Researcher: The target is a DUF2171 domain-containing protein from Moraxellaceae, possibly just one domain of it, and the binder is a nanobody.

Target sequence: MDLAEQLAVFAEKGNQQRIHLTDGRTLQGWIMEIREDDLLMSTGFSEKQGKDDWIPFTSIHLDQLQYWDTQQSLWAPFTIDPQ

Starting nanobody: EVQLVESGGGLVQPGGSLRLSCAASGFSLSDNYSIGWVRRAPGKGEELVARIHVLNGRTSYADSVKGRFTISADISKNTAYLQMNSLRVEDTAVYYCAKSRFGMSSRLFSYAYWGQGTLVTVSS

Here is the predicted structure of the unmutated complex.
Amino acid sequence: MDLAEQLAVFAEKGNQQRIHLTDGRTLQGWIMEIREDDLLMSTGFSEKQGKDDWIPFTSIHLDQLQYWDTQQSLWAPFTIDPQ
Amino acid sequence: EVQLVESGGGLVQPGGSLRLSCAASGFSLSDNYSIGWVRRAPGKGEELVARIHVLNGRTSYADSVKGRFTISADISKNTAYLQMNSLRVEDTAVYYCAKSRFGMSSRLFSYAYWGQGTLVTVSS
């Protein structure tokens, strides 16, 4: 399963996703779309207040993906297969 | 399993209104995906006319219906709605409710689950 498909599976998890960027930022919100080499991250609750950014896969710490598990009320890790 | 059941289609005169319902089961509207309304008219391709991402409160409309159609959701009933006002003959189509895999893509191929459709006929 390629990286874009694994990140799509991640985007299906929980009611929110959290990613950590190589520049030190943490983005929390919703993965709205995935392309071959980047993904669209939304961190707002409406178009007027939302912030949408296209994030290159190369700027993401792929070993630090988390999603909000509503049933457990915690941020759970999501693991990318390095192949 | 994911299921989507549309209702509310029928025959209506131009200028009239209809409200379509999309009852969802097997998933909750309060997660990271969208419900879209897609229509297929005779001799035309499929058109994604309205989308809602309930969790972040975002909606979007095709230019052909903007200002006339309103998409909404009732989380307690796990149901999405399409309010269609000022209907025109060119709105005649089978209307499908569809669920995205995640997020709020504008691309039809990102909508993995579809209902059976409900027919809307706008005619004098």
């Amino acid at each position: 399963m390629d990286l874009a498909e694994q990140l799509a599976v991640f985007a299906e998890k929980g009611n929110q996703q959290r990613i950590h960027l190589t520049d030190g930022r943490t983005l929390q919100g919703w993965i709205m779309e995935i392309r071959e080499d980047d993904l669209l991250m939304s961190t707002g609750f409406s178009e007027k207040q939302g912030k949408d950014d296209w994030i290159p896969f190369t700027s993401i710490h792929l070993d630090q993906l988390q999603y909000w598990d509503t049933q457990q009320s915690l941020w759970a890790p999501f693991t990318i297969d390095p192949q | 399993e994911v299921q989507l059941v549309e209702s509310g289609g029928g025959l209506v005169q131009p200028g009239g209104s209809l409200r379509l319902s999309c009852a969802a089961s097997g998933f909750s509207l309060s997660d990271n995906y969208s419900i879209g309304w897609v229509r297929r008219a005779p001799g035309k391709g499929e058109e994604l006319v309205a989308r809602i991402h309930v969790l972040n409160g975002r909606t979007s409309y095709a230019d052909s219906v903007k200002g006339r159609f309103t998409i909404s959701a009732d989380i307690s009933k796990n149901t999405a709605y399409l309010q269609m006002n000022s209907l025109r003959v060119e709105d005649t189509a089978v209307y499908y409710c569809a669920k995205s895999r995640f997020g709020m893509s504008s691309r039809l191929f990102s909508y993995a689950y579809w209902g059976q459709g409900t027919l809307v006929t706008v005619s004098s």

What does the site look like?

Modeller: It spans a helical stretch of the target from E5 to E12, strand residues including W30 to I34, S42 and D52, and loop residues R35 and F45. Numbering runs sequentially along each chain, with no antibody scheme. All the structures and binding effects discussed here are computed predictions rather than measurements.

Researcher: Each variant is compared with the best design so far, the parent sequence. How does L55F+N56T+M104F fare?

Modeller: It comes out far behind in the prediction. In the parent's CDR2, L55 rests against target N15 and W30, while N56 touches target W30 and F45 and shares a backbone hydrogen bond with target S46. In CDR3, M104 pairs its backbone with that of target M32. The variant has no reliable placement on the target, and none of the three mutations can be singled out.

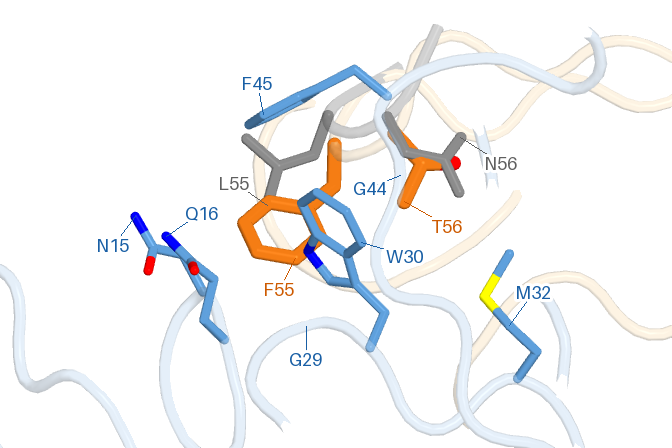
Binder N56T and L55F are laid onto the parent's pose near target N15, W30 and F45, with old side chains gray, new ones orange and target residues blue. Here and below, any dashes link polar atoms that lie close in one sampled model; some don't hold up in repeat predictions, and the text doesn't count them.

Researcher: What about N32M, in CDR1?

Modeller: It is predicted to be severely damaging. Binder N32 hydrogen-bonds to target Q17 and the backbone of A11 and I31, and lies against W30. Methionine has no amide to make those bonds, which may explain why no dependable complex emerges.

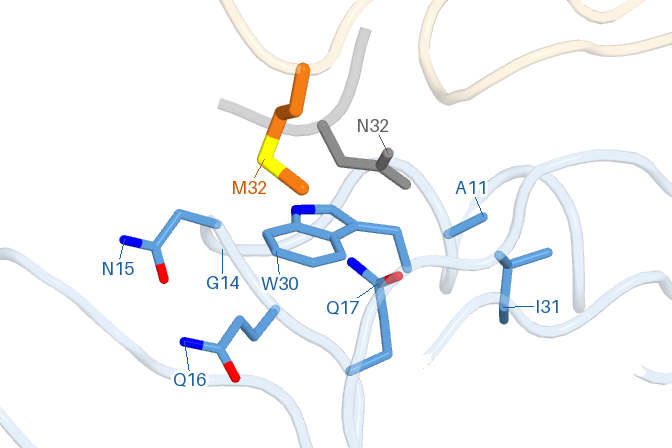
Binder N32M is shown with target A11, Q17, W30 and I31.

Researcher: And F102E, in CDR3?

Modeller: That also falls far behind in the prediction. The binder's F102 ring sits between the target's helix, at A8, A11 and E12, and its strand, from I31 to I34. The variant's pose is uncertain, but glutamate would bring a negative charge into a largely nonpolar patch flanked by target E12 and E33, probably a poor match on both counts.

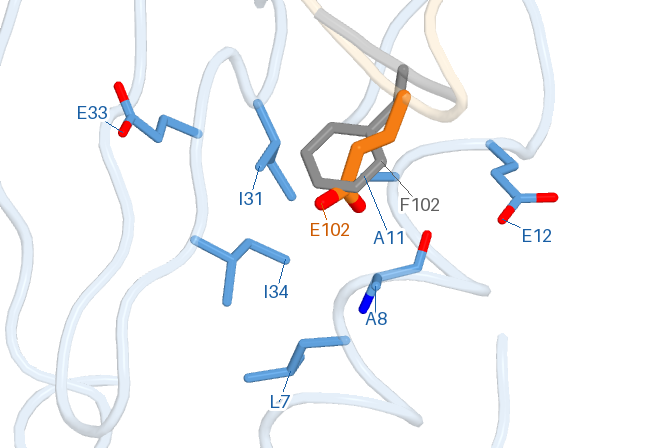
Binder F102E is laid onto the parent's pose among target A8, A11, E12, I31, E33 and I34.

Researcher: What happens with S30F+L55V+N56L?

Modeller: This variant comes out ahead in the prediction and becomes the parent sequence. Binder L56 keeps target W30 and F45 and adds M32, though the backbone bond to S46 goes. Binder V55 touches target W30 but not N15, and binder position 30, in CDR1, has no lasting contact before or after. Elsewhere, binder F102 loses touch with target E12, and binder R107 loses its salt bridge to target E33. Leucine at 56 plausibly suits its hydrophobic neighbours better than asparagine does, but the three mutations arrive together, so their shares are unknown.

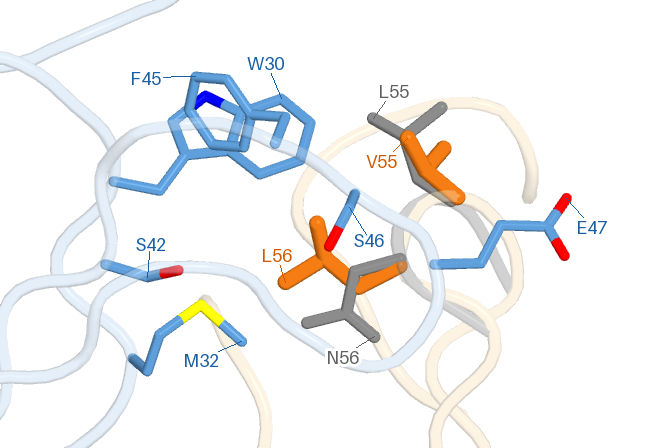
Binder N56L and L55V appear near target W30, M32, F45 and S46, with the old binder laid onto the new pose.

Researcher: V55L puts the original leucine back. What does that do?

Modeller: It is predicted to be advantageous, and it is carried forward. Where valine touches only target W30, leucine also reaches F45, while binder H53 loses its contact with target W30. The longer aliphatic side chain may fit this aromatic surface better. This also suggests that the previous gain comes from S30F, N56L or both.

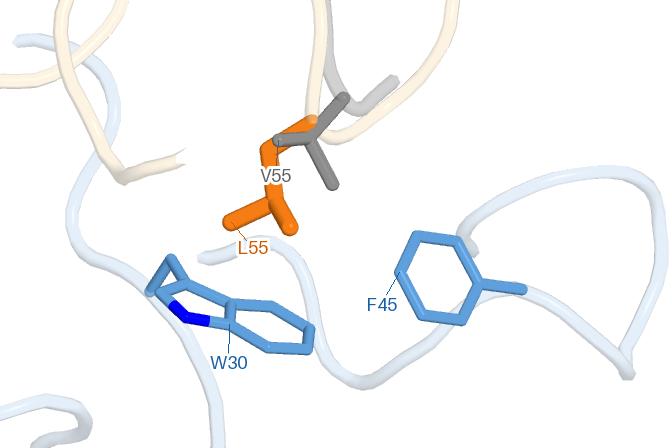
Binder V55L is shown beside target W30 and F45.

Researcher: How about F109S, in CDR3?

Modeller: The prediction puts it ahead, so it joins the parent sequence. Neither phenylalanine nor serine keeps a steady hold on the target here, and the contacts do not explain the gain. Binder L55 even loses target F45, so that contact appears dispensable.

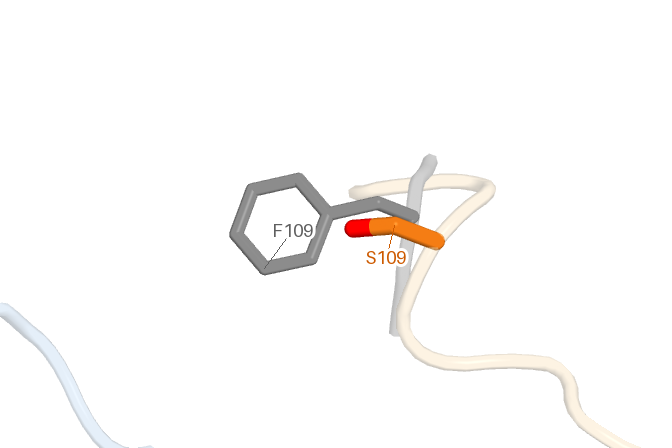
Binder F109S is shown with no target residue close enough to draw.

Researcher: What does R58F do in CDR2?

Modeller: It is predicted to be highly damaging. Binder R58 forms a salt bridge with target D52 and a hydrogen bond with S42. A phenyl ring can supply neither, a likely reason that the variant cannot be placed with confidence.

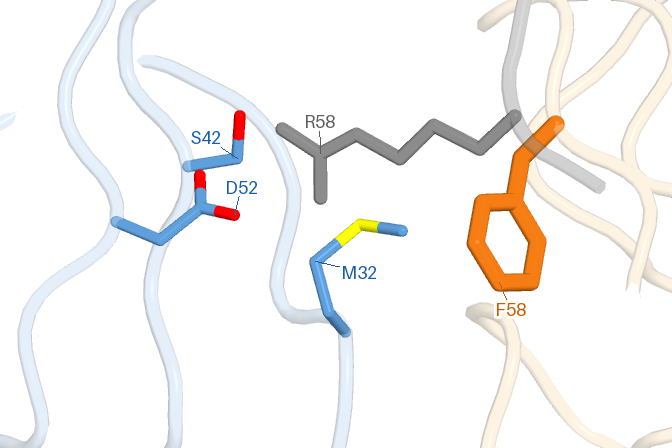
Binder R58F is shown with target M32, S42 and D52.

Researcher: And S105I, in CDR3?

Modeller: It comes out behind in the prediction. The binder's small serine fits against target E33, whereas isoleucine only grazes M32 and E33. Binder S106 gains a hydrogen bond to target E33, without making up the difference. A branched hydrophobic group may sit poorly beside that acidic residue.

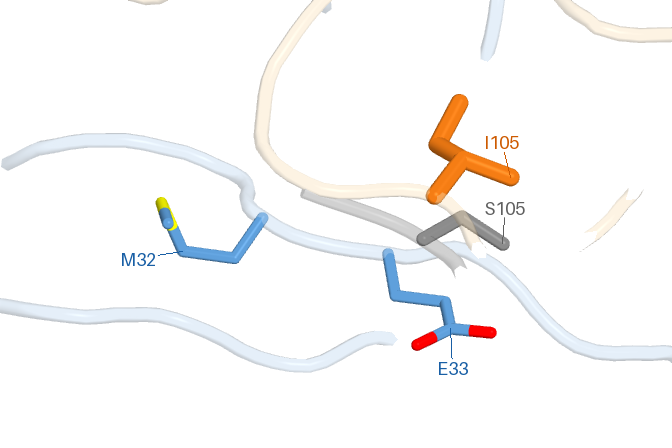
Binder S105I is shown next to target M32 and E33.

Researcher: How does L55F+L56F+M104F compare?

Modeller: The combination is predicted to be damaging. Binder F55 touches target F45 as well as W30, while binder F56 keeps target W30 and M32 but trades F45 for S42. Binder F104 retains the backbone bond to target M32. Binder R58, however, loses its hydrogen bond to target S42. Adjacent rings might crowd CDR2, though an effect of M104F cannot be excluded.

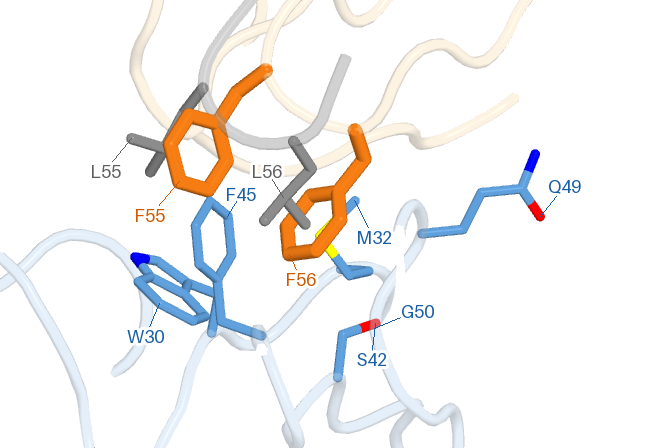
Binder L56F and L55F are shown near target W30, M32, S42 and F45.

Researcher: What about S34A, in CDR1?

Modeller: It is predicted to be tolerated, with essentially no change, and the parent sequence keeps serine. Neither residue makes persistent contact with the target, so the hydroxyl seems to contribute little.

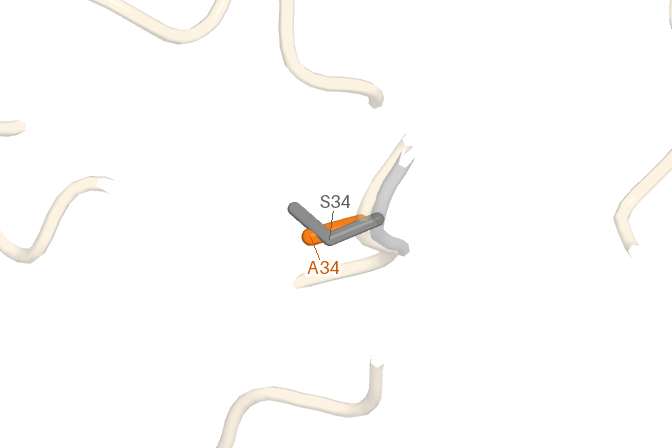
Binder S34A is shown with no target residue within drawing range.

Researcher: What is the outcome for F102V?

Modeller: It lands far behind in the prediction, with no trustworthy pose. In the parent, binder F102 spans target A8, A11 and I31 through I34. Valine is hydrophobic but much shorter. Taken with F102E, this suggests that the position needs the size and shape of a ring as well as nonpolar character.

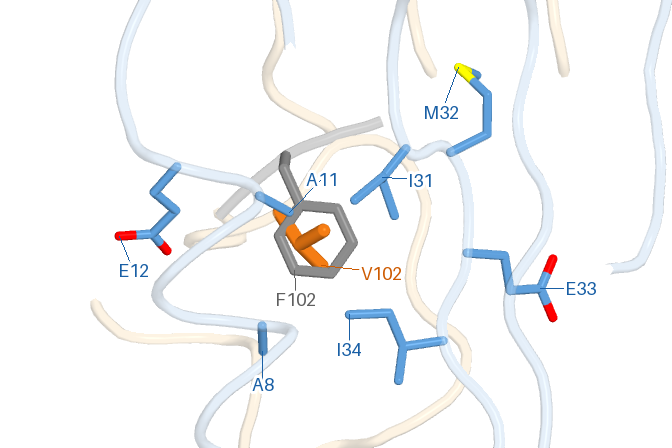
Binder F102V is shown among target A8, A11, E12 and I31 to I34.

Researcher: And H53N+L55K+L56F, all in CDR2?

Modeller: Together they are predicted to be strongly damaging. Binder H53 rests on target M32, which asparagine hardly reaches. Binder K55 still lies along target W30 but brings a charge to a hydrophobic surface, and binder F56 keeps target W30 and M32 while losing F45. Poorer coverage of this patch is a plausible cause, though it cannot be assigned to one mutation.

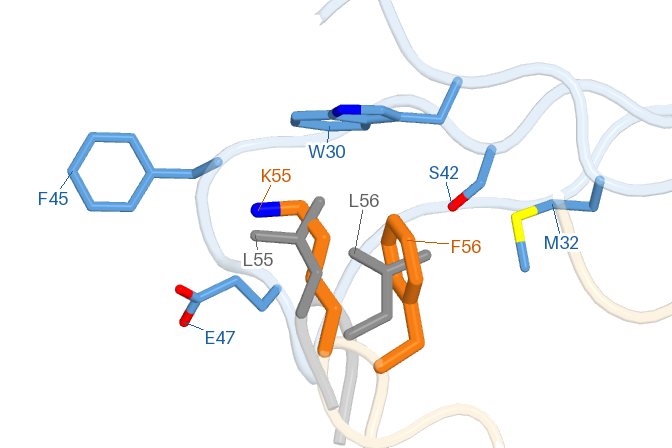
Binder L56F and L55K are shown with target W30, M32, S42, F45 and E47.

Researcher: How does H53F+R101I+R107Y do?

Modeller: In the prediction it is far behind the parent. Binder R101, in CDR3, forms salt bridges with target E5 and E12, whereas isoleucine merely brushes E12. Binder F53 adds target W30 to M32, and Y107 settles against target E33, where arginine only skims I34 and R35. Binder S106 gains hydrogen bonds to target E33, but binder N32 loses its hold on target W30 and the I31 backbone. The lost polar contacts probably outweigh the additions, although the mutations are not separated here.

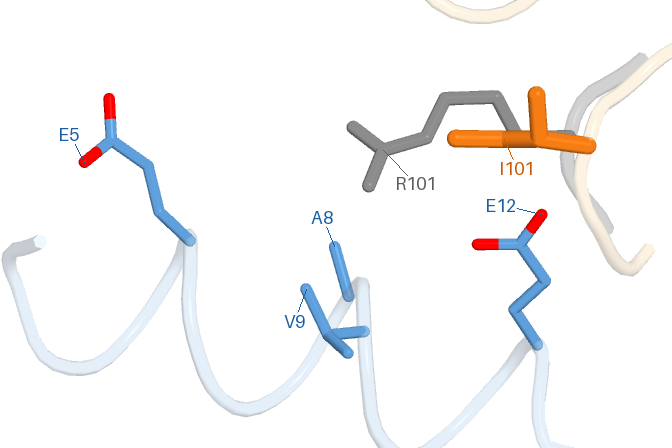
Binder R101I is shown beside target E5, A8, V9 and E12.

Researcher: What happens with N32S?

Modeller: It comes out behind in the prediction. In this parent, binder N32 lies against target W30 and hydrogen-bonds to the I31 backbone, while serine touches N15 instead. New hydrogen bonds from binder S105 to target M32 and from binder S106 to target E33 do not compensate. Serine is polar but perhaps too short, so with N32M this points to a need for both asparagine's reach and its amide.

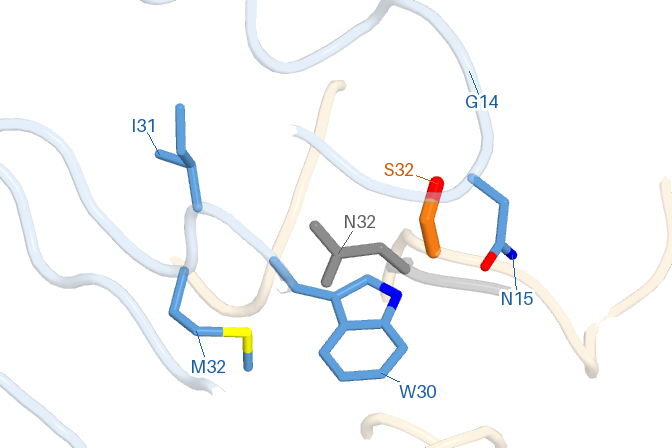
Binder N32S is shown with target G14, N15, W30, I31 and M32.

Researcher: And L56F by itself?

Modeller: It is predicted to be tolerated, about level with the parent, so leucine stays. The ring keeps target W30, M32 and F45 and adds S42, and binder L55 regains target F45, yet the extra contacts bring no computed benefit. The two earlier combinations containing L56F therefore probably suffer from their other mutations, or from how those interact with it.

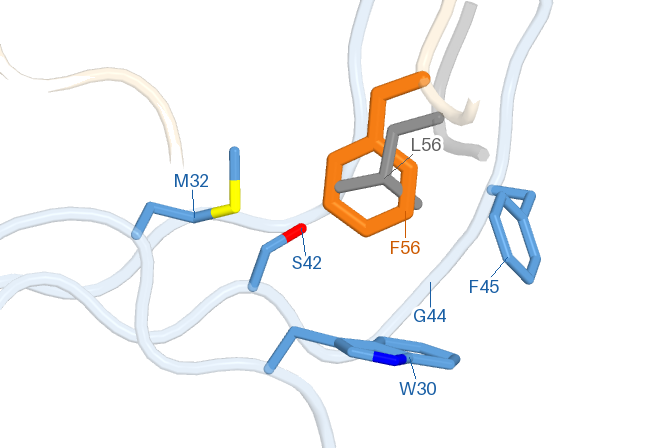
Binder L56F is shown against target W30, M32, S42, G44 and F45.

Researcher: What does R101E do?

Modeller: The charge reversal is predicted to be very damaging. Binder E101 still touches target E12, but the salt bridges to E5 and E12 are gone, and two negative charges now sit close together. Lost attraction and added repulsion are the likely causes, and the first would also apply to the variant containing R101I.

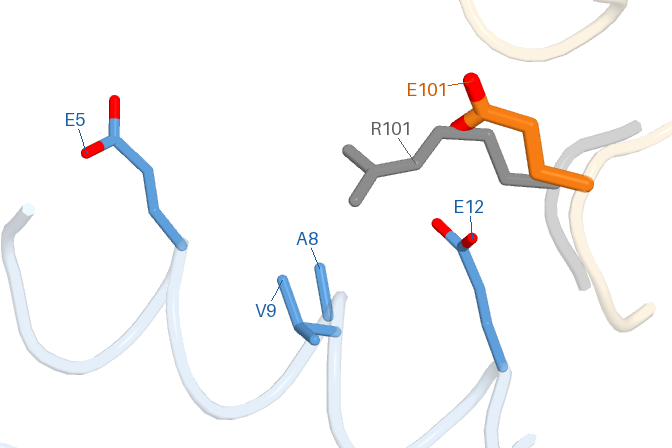
Binder R101E is shown near target E5, A8, V9 and E12.

Researcher: Which design ranks best overall?

Modeller: The one carrying S30F+N56L+F109S, with the original leucine at binder position 55. It comes out far ahead of the start in the prediction, and its interface is modelled with confidence.

Final nanobody: EVQLVESGGGLVQPGGSLRLSCAASGFSLFDNYSIGWVRRAPGKGEELVARIHVLLGRTSYADSVKGRFTISADISKNTAYLQMNSLRVEDTAVYYCAKSRFGMSSRLSSYAYWGQGTLVTVSS

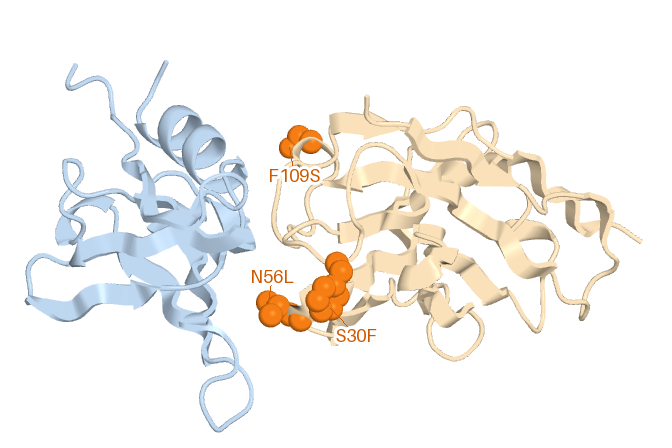
The whole final complex is shown with the target pale blue, the binder pale orange and the side chains that differ from the start as orange spheres.

Researcher: So what does this target want from a binder?

Modeller: The predictions favor hydrophobic contacts flanked by well-matched polar ones. Binder F102 supplies a large ring between the target's helix and strand. Binder H53, L55 and L56 cover the target's W30, M32 and F45 patch, with leucine preferred to valine at 55, and leucine or phenylalanine acceptable at 56. Binder R58 and R101 meet the target's acids, D52 for the first and E5 and E12 for the second. Binder N32 bonds to the target's backbone through its amide, and M104 through its own backbone, while a small serine suits binder position 105. The favored design also has F30 and S109, neither in steady contact with the target, and only S109 has a predicted benefit shown on its own.

The predictions argue against removing either arginine's charge, shrinking or charging F102, replacing N32, putting a bulky hydrophobic residue at 105, or installing phenylalanine at binder positions 55 and 104 together.